The nanobody in this study covered a patch of strands and a nearby loop on a DUF2141 domain-containing protein from Flavobacteriales. The strands offered aromatic rings and exposed backbone, with positively charged lysines close by. All structures and outcomes here came from computer modelling, and none was tested in the laboratory.

Target sequence: MKKIISFFTFLFCSLVFAQTQPKEFTLNIENLKGVDGFLKIDIYRNVENYTRGINAYKSFYIRVEDKEKYQLSIKDFPNNYYAIKVFLDTNHNKVLDKTWIGIRKEPYAFSGNTKPYFREPTFEEAKILIDDSNREITMKLK

Starting nanobody: QVQLQESGGGLVQAGGSLRLSCAASGSISDITIAGWYRQAPGKQREFVAISYGGKIIYAGSVKGRFTISRDNAKNTVYLQMNSLEPEDTAVYYCNVNRYQEEYWGQGTQVTVSA

Predicted starting complex, target first:
């Protein structure tokens, strides 16, 4: 009786380990135009943080030189809804300045299918689903 | 994975000096970019200093007064602030990259009295 219970406990732990595979998310950024700078990528999970531009779920700041495309691979990325902001930061301020967007024409992109011309998309407009069937997306800077 | 703890803030008279420290958990040898930013009340966060690839860049308002450095053995990034002015009053944030991922500290208050 007691030996059989210990055997089942050991087998159960082995099965739990076999189910833990990392889930990668792949983000392709296109149209970098060979501009030298830092690619800033902020990924948000809620409307408050997205709207305020703070406390992103994950943030990346990547040196790029003379590139047209960049691929970012993120390990252990849970299934969820996300909103993604991307821009090339050329002055090290780490902020997509709305005034500077029009004047400096810093390349930028937001996730989602809605592309407003004169404002940033809302969280609902930028929101995308990343799940087991959709773990690679492409964003083209403009 | 990376946790940052700033220290060394406080109250100082104009003309004085402070040294901010930012201790990183894990190995700082994986830190490819280190920087300092500051935010005064009611203002946008602004760039102070950044170090990457052997290059160091300062904001114009602090150039010649502030020095960024790091000590890999202590896993620590520093900001030496000399000739402090009341306009330097802000919360100062440490910012680093480990590989490609960016991390922020919680900030330390610096107050410069006239």
């Amino acid at each position: 009786m007691k030996k059989i219970i210990s055997f089942f406990t050991f087998l159960f732990c082995s099965l739990v380990f076999a189910q833990t595979q990392p889930k990668e998310f792949t983000l392709n950024i296109e149209n970098l135009k060979g501009v030298d700078g830092f690619l800033k990528i902020d990924i948000y999970r809620n409307v408050e943080n997205y709207t305020r531009g703070i406390n992103a779920y994950k943030s990346f700041y990547i040196r790029v030189e003379d590139k047209e495309k960049y691929q970012l691979s993120i390990k252990d990325f849970p299934n969820n809804y996300y909103a993604i902001k991307v821009f090339l930061d050329t002055n090290h301020n780490k902020v997509l300045d709305k005034t500077w967007i029009g004047i400096r024409k810093e390349p930028y992109a937001f996730s989602g299918n809605t592309k407003p011309y004169f404002r940033e998309p809302t969280f609902e407009e930028a929101k995308i689903l990343i799940d087991d069937s959709n773990r690679e997306i492409t964003m083209k800077l403009k | 994975q990376v946790q940052l703890q700033e220290s060394g803030g406080g109250l100082v008279q104009a003309g004085g000096s402070l040294r901010l420290s930012c201790a990183a958990s894990g190995s700082i040898s994986d830190i490819t970019i280190a920087g300092w930013y500051r935010q005064a009340p009611g203002k946008q966060r602004e760039f102070v200093a950044i170090s990457y690839g052997g290059k160091i860049i300062y904001a114009g308002s602090v150039k010649g007064r502030f020095t960024i450095s790091r000590d890999n053995a202590k896993n620590t990034v520093y900001l030496q602030m000399n000739s402090l002015e009341p306009e330097d009053t802000a919360v100062y944030y440490c910012n680093v990259n480990r590989y490609q991922e960016e991390y922020w500290g919680q900030g330390t208050q610096v107050t410069v009295s006239a």

Residues are numbered sequentially along each chain, without an antibody numbering scheme. The binder's third variable loop, CDR3, ran alongside the target's strand from Lys58 to Ile62. CDR1 and CDR2 touched target Phe38, while the framework met the target loop from His92 to Lys94. Each step modified the running best, initially the starting nanobody.

## Step 1: positions 97 and 101

CDR3 received arginine in place of Asn97 and aspartate in place of Glu101. Asn97 had hydrogen-bonded to the backbone of target Tyr61, while Glu101 had formed a salt bridge with target Lys58 and touched Phe60. Computed binding went down sharply, and no reliable pose emerged. Arginine may have been repelled by the target's lysines, or aspartate may have been too short to reach Lys58.

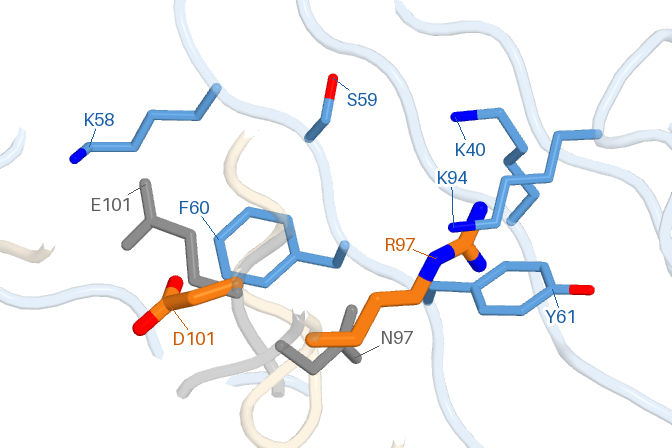
Arg97 and Asp101 overlaid on the earlier pose near target Lys58 and Tyr61, with old side chains gray, new ones orange and target residues blue. Throughout, dashed lines are the polar contacts of just the one model drawn; the text goes by what most predictions agree on, which may be fewer bonds.

## Step 2: position 97

Glycine in place of Asn97 removed the side chain that bonded to the target's Tyr61 backbone. The variant scored far below the running best and could not be placed with confidence. Glycine probably left a gap and made CDR3 more flexible.

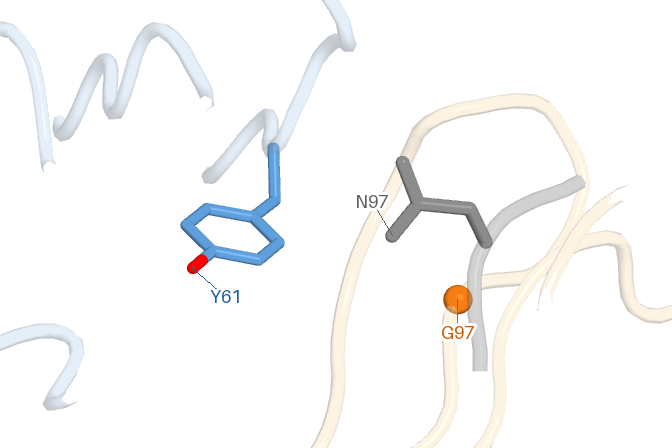
Glycine in place of Asn97, with target Tyr61.

## Step 3: position 102

Next came valine in place of Glu102. This CDR3 glutamate had formed salt bridges with target Lys40 and Lys94, paired backbones with Ser59 and touched Phe60 and Tyr61. Predicted affinity was much lower, with no dependable pose. Despite its nearness to the target's negative Asp42, the glutamate apparently supplied a charge that the two lysines needed.

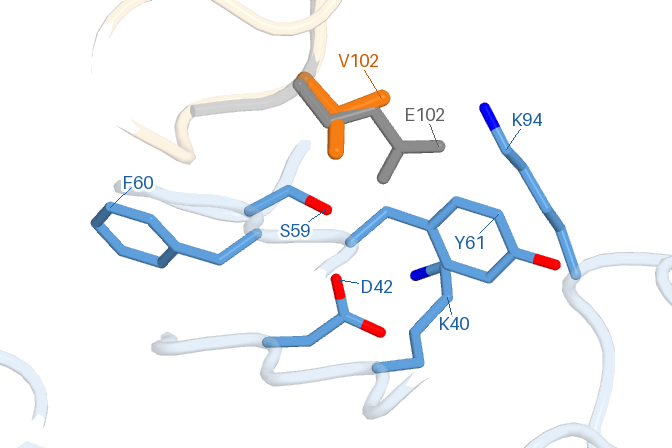
Valine in place of Glu102, with target Lys40, Asp42 and Lys94.

## Step 4: positions 50 and 102

Leucine in place of Ile50, a CDR2 residue resting on target His92, accompanied valine in place of the lysine-bridging Glu102. Computed binding went down steeply, leaving the pose uncertain. Valine alone had done the same, so little could be learned about leucine.

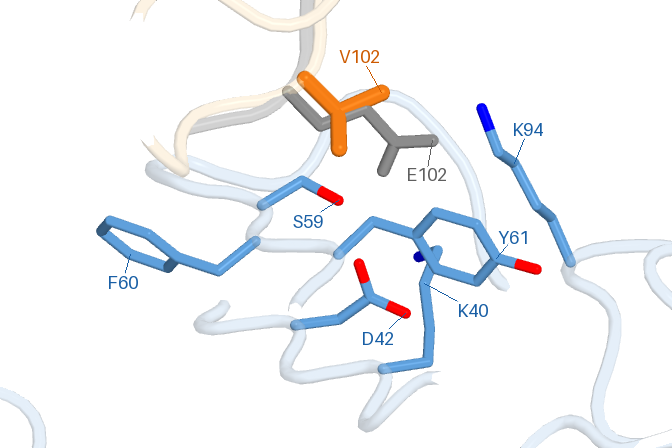
Valine in place of Glu102, with target Lys40, Ser59 and Lys94.

## Step 5: position 95

Alanine in place of Asn95 shortened a CDR3 residue that hydrogen-bonded to target Lys94. The design scored far below the running best and had no convincing pose. A methyl group cannot accept a hydrogen bond, so the lysine presumably lost a partner.

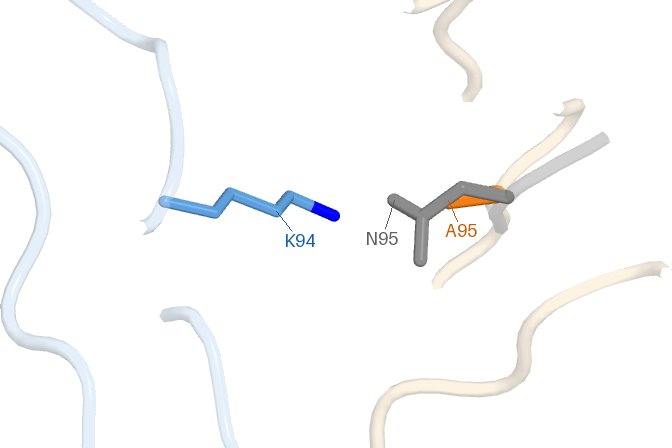
Alanine in place of Asn95, with target Lys94.

## Step 6: position 95

Glutamine in place of Asn95 kept the amide that had met target Lys94 but added a carbon. Predicted affinity was far lower, again without a trustworthy pose. Together with alanine, this suggested that both the polar group and its reach mattered.

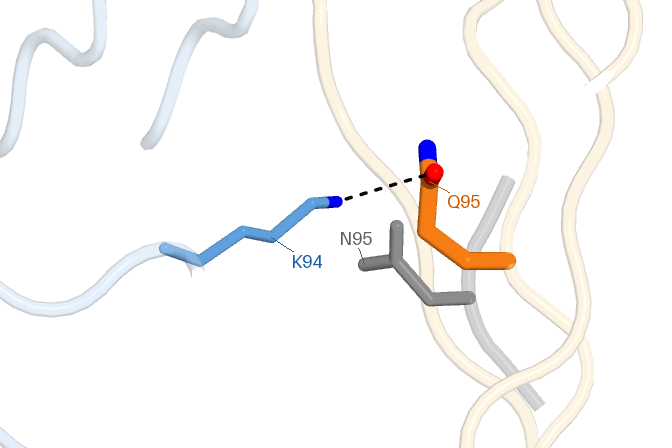
Glutamine in place of Asn95, with target Lys94.

## Step 7: position 52

In CDR2, histidine went in place of Tyr52, which had leaned on target Phe38. Computed binding went down heavily, and the binder's placement became unclear. The smaller, more polar ring likely covered the phenylalanine less well.

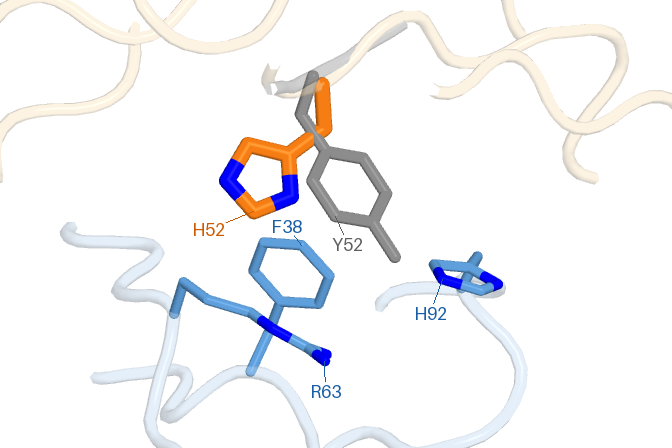
Histidine in place of Tyr52, overlaid on the earlier pose with target Phe38, Arg63 and His92.

## Step 8: positions 33 and 97

Threonine went in place of both Ile33, a CDR1 contact with target Phe38, and Asn97, the partner of the target's Tyr61 backbone. The pair scored far above the running best and was carried forward.

Thr33 still touched Phe38, while Thr97 only grazed Tyr61, so the asparagine's hydrogen bond had been dispensable in this setting. The contacts did not explain the gain, and neither substitution could be credited alone. Threonine favors extended backbones and may have steadied CDR3 where glycine could not.

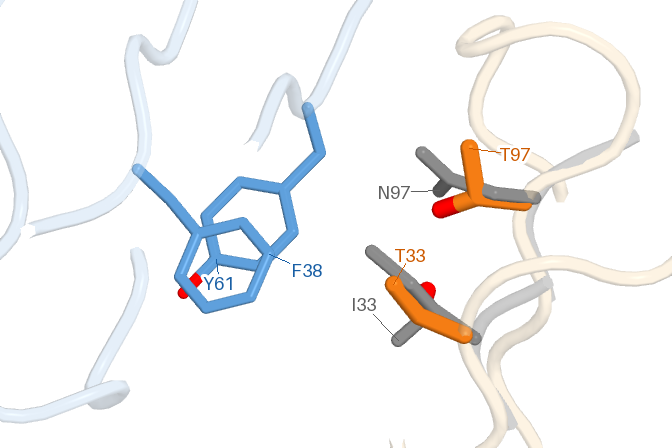
Threonine in place of Ile33 and Asn97, with target Phe38 and Tyr61.

## Step 9: position 100

CDR3 then received proline in place of Gln100. On the target, the glutamine had paired backbones with Tyr61, touched Ile62 and hydrogen-bonded to Tyr70. Computed binding went up, and this design became the running best.

Pro100 kept the backbone bond and nestled against target Phe60, Ile62 and Leu72. Its binder neighbor Tyr99 now lay against Ile62 and took over the bond to Tyr70. The rigid, nonpolar ring probably suited this hydrophobic patch and helped position Tyr99.

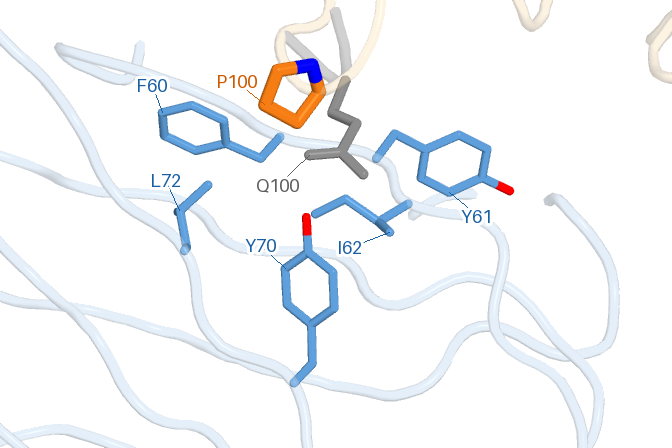
Proline in place of Gln100, with target Phe60, Ile62, Tyr70 and Leu72.

## Step 10: positions 30 and 100

Serine in place of Asp30, a CDR1 residue without lasting target contact, was combined with valine in place of Pro100, which sat on the hydrophobic patch. Predicted affinity was much lower.

The binder shifted, bringing Val100 against target Tyr108 and Phe110 and letting Ser30 brush target Arg52. Binder Tyr99 lost both partners, and binder Tyr52 lost a contact it had acquired with target Arg63. Removing proline's constraint was a plausible cause, though serine may have contributed.

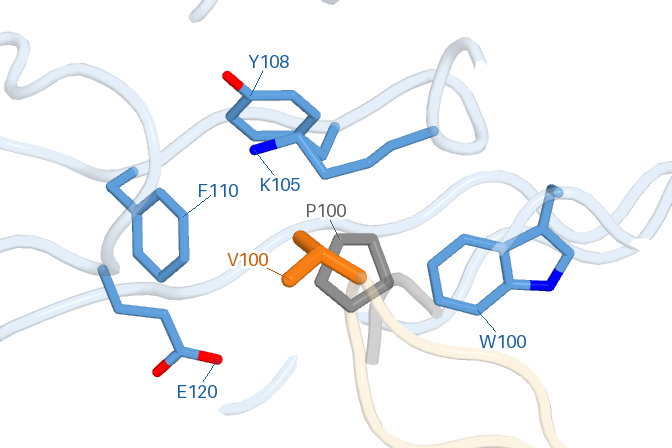
Valine in place of Pro100, with the old binder overlaid on the new pose near target Tyr108 and Phe110.

## Step 11: positions 52 and 102

This step put leucine in place of Tyr52, which touched target Phe38 and Arg63, and isoleucine in place of Glu102, the partner of target Lys40 and Lys94. It scored far below the running best, yielding no credible pose. Losing either the ring or the charge could have been enough.

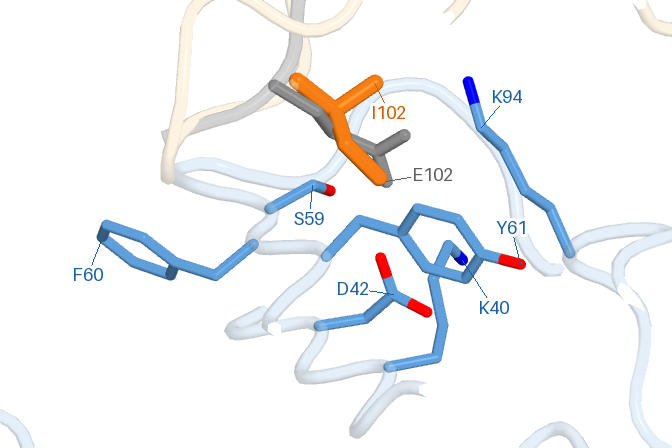
Isoleucine in place of Glu102, with target Lys40 and Lys94.

## Step 12: positions 99 and 100

Leucine in place of Tyr99 and valine in place of Pro100 altered the CDR3 pair covering target Phe60, Ile62, Tyr70 and Leu72. Computed binding went down sharply.

Val100 kept Phe60, Ile62 and the backbone bond to Tyr61 but missed Leu72, and Leu99 found no stable partner. Hydrophobic character alone seemed insufficient without the shapes of the two rings or the tyrosine's hydroxyl.

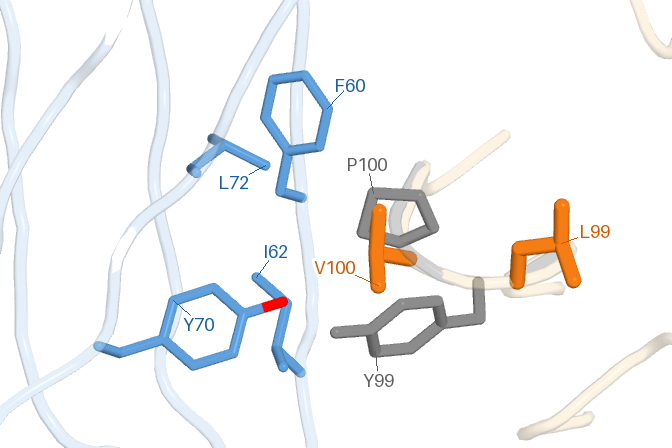
Leucine in place of Tyr99 and valine in place of Pro100, with target Phe60, Ile62, Tyr70 and Leu72.

## Step 13: positions 33 and 52

Alanine in place of Thr33 and asparagine in place of Tyr52 shrank both binder residues touching target Phe38. Predicted affinity was far lower, and the pose was unresolved. Together they probably left too little surface against that ring.

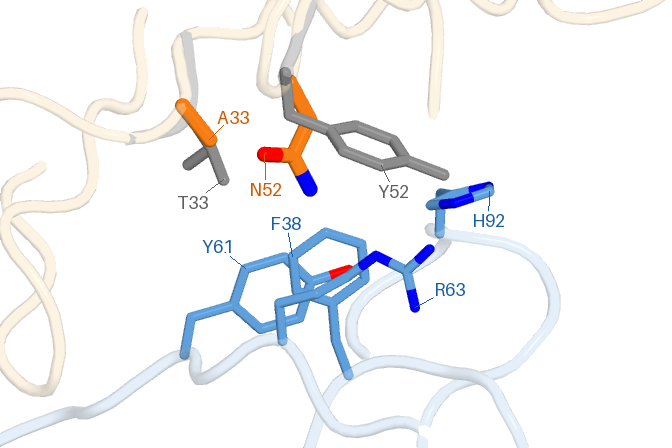
Ala33 and Asn52 overlaid on the earlier pose, with target Phe38 and Arg63.

## Step 14: position 99

Arginine went in place of Tyr99, the binder's contact with target Ile62 and Tyr70. The variant scored below the running best. Arg99 held no consistent contact, suggesting that a flexible, charged chain could not reproduce the tyrosine's packing and hydrogen bond.

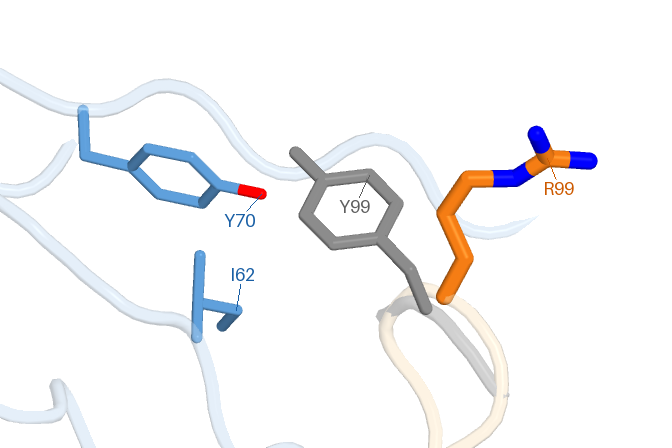
Arginine in place of Tyr99, with target Ile62 and Tyr70.

## Step 15: positions 99 and 102

Phenylalanine in place of Tyr99 removed the hydroxyl facing target Tyr70, while proline in place of Glu102 changed the residue engaging target Lys40, Lys94 and Ser59. Computed binding went down steeply, with no reliable placement. Proline lacks both a charge and a backbone NH, which could account for the result, so the hydroxyl's value remained unknown.

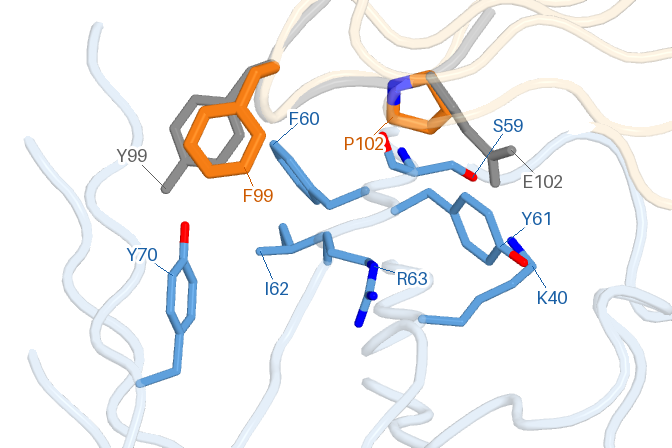
Phe99 and Pro102 overlaid on the earlier pose, with target Lys40, Ser59 and Tyr70.

## Step 16: positions 52 and 102

Aspartate went in place of Tyr52, beside target Phe38 and Arg63, and leucine in place of Glu102, between the target's lysines. Predicted affinity was much lower, and no clear pose remained. Any attraction between aspartate and Arg63 apparently failed to offset the lost ring and salt bridges.

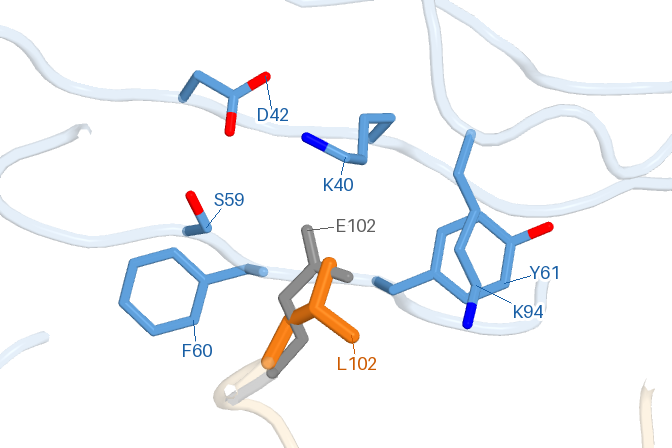
Leucine in place of Glu102, with target Lys40, Asp42 and Lys94.

## Step 17: positions 34 and 100

Glycine in place of Ala34, a CDR1 residue with no regular target contact, came with alanine in place of Pro100 on the hydrophobic patch. The design scored far below the running best.

Gly34 gained no partner, Ala100 merely skimmed target Ser59 and Phe60, and binder Tyr99 lost both contacts. This fitted the idea that proline organized the loop, although glycine could also have loosened the binder.

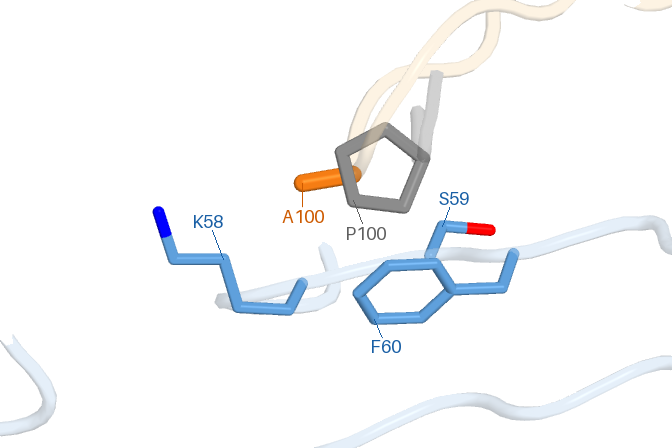
Alanine in place of Pro100, with the old binder overlaid on the new pose near target Ser59 and Phe60.

## Step 18: position 33

Methionine in place of Thr33 lengthened the CDR1 side chain against target Phe38. Computed binding went down a long way.

Met33 kept Phe38 and also reached target Tyr61, but binder Tyr52 lost target Arg63 and binder Pro100 lost target Leu72. The extra bulk may have pried the surfaces apart, gaining a local contact at the expense of others.

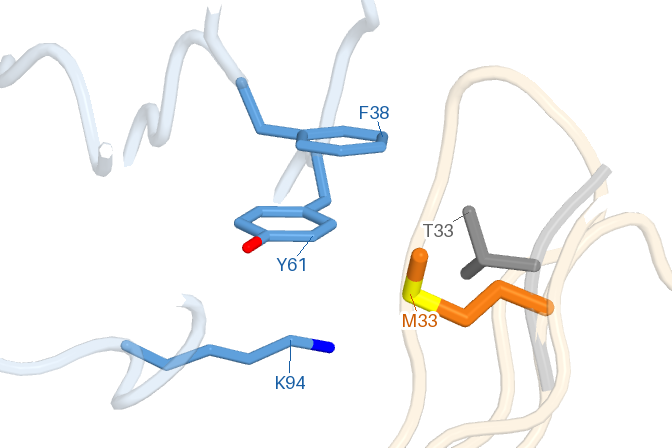
Methionine in place of Thr33, with target Phe38 and Tyr61.

## What the predictions favor

The best design came from step 9 and carried Thr33, Thr97 and Pro100. Its predicted affinity was far higher than the starting nanobody's, and its interface was modelled with confidence.

Final nanobody: QVQLQESGGGLVQAGGSLRLSCAASGSISDITTAGWYRQAPGKQREFVAISYGGKIIYAGSVKGRFTISRDNAKNTVYLQMNSLEPEDTAVYYCNVTRYPEEYWGQGTQVTVSA

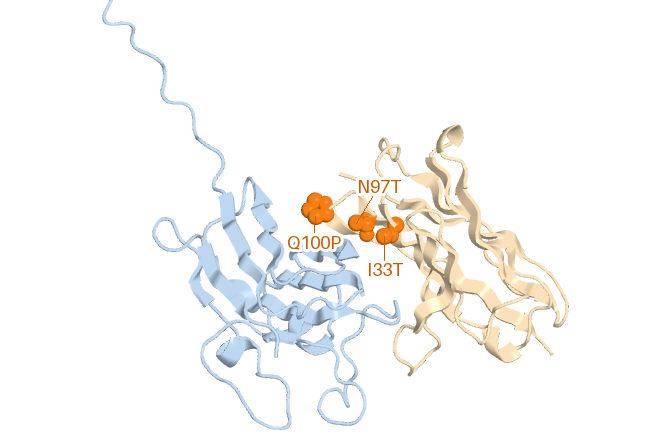
The final complex, with the target pale blue, the binder pale orange and the substituted side chains as orange spheres.

The predictions favored a CDR3 that paired backbones with target Ser59 and Tyr61, with proline at binder position 100 on the Phe60, Ile62 and Leu72 patch and tyrosine at 99 reaching target Tyr70. They favored Glu102 and Asn95 as partners for the target's lysines, and Tyr52 against target Phe38. Threonines at binder positions 33 and 97 were supported as a pair. Binder Glu101 kept its salt bridge to target Lys58 but was never varied alone, and framework Tyr37, Phe47 and Trp104, which held the target loop, went untested.

On the binder, the predictions argued against nonpolar residues at 102, a shorter or longer side chain at 95, glycine at 97, a long side chain at 33, and giving up the rings at 52, 99 or 100.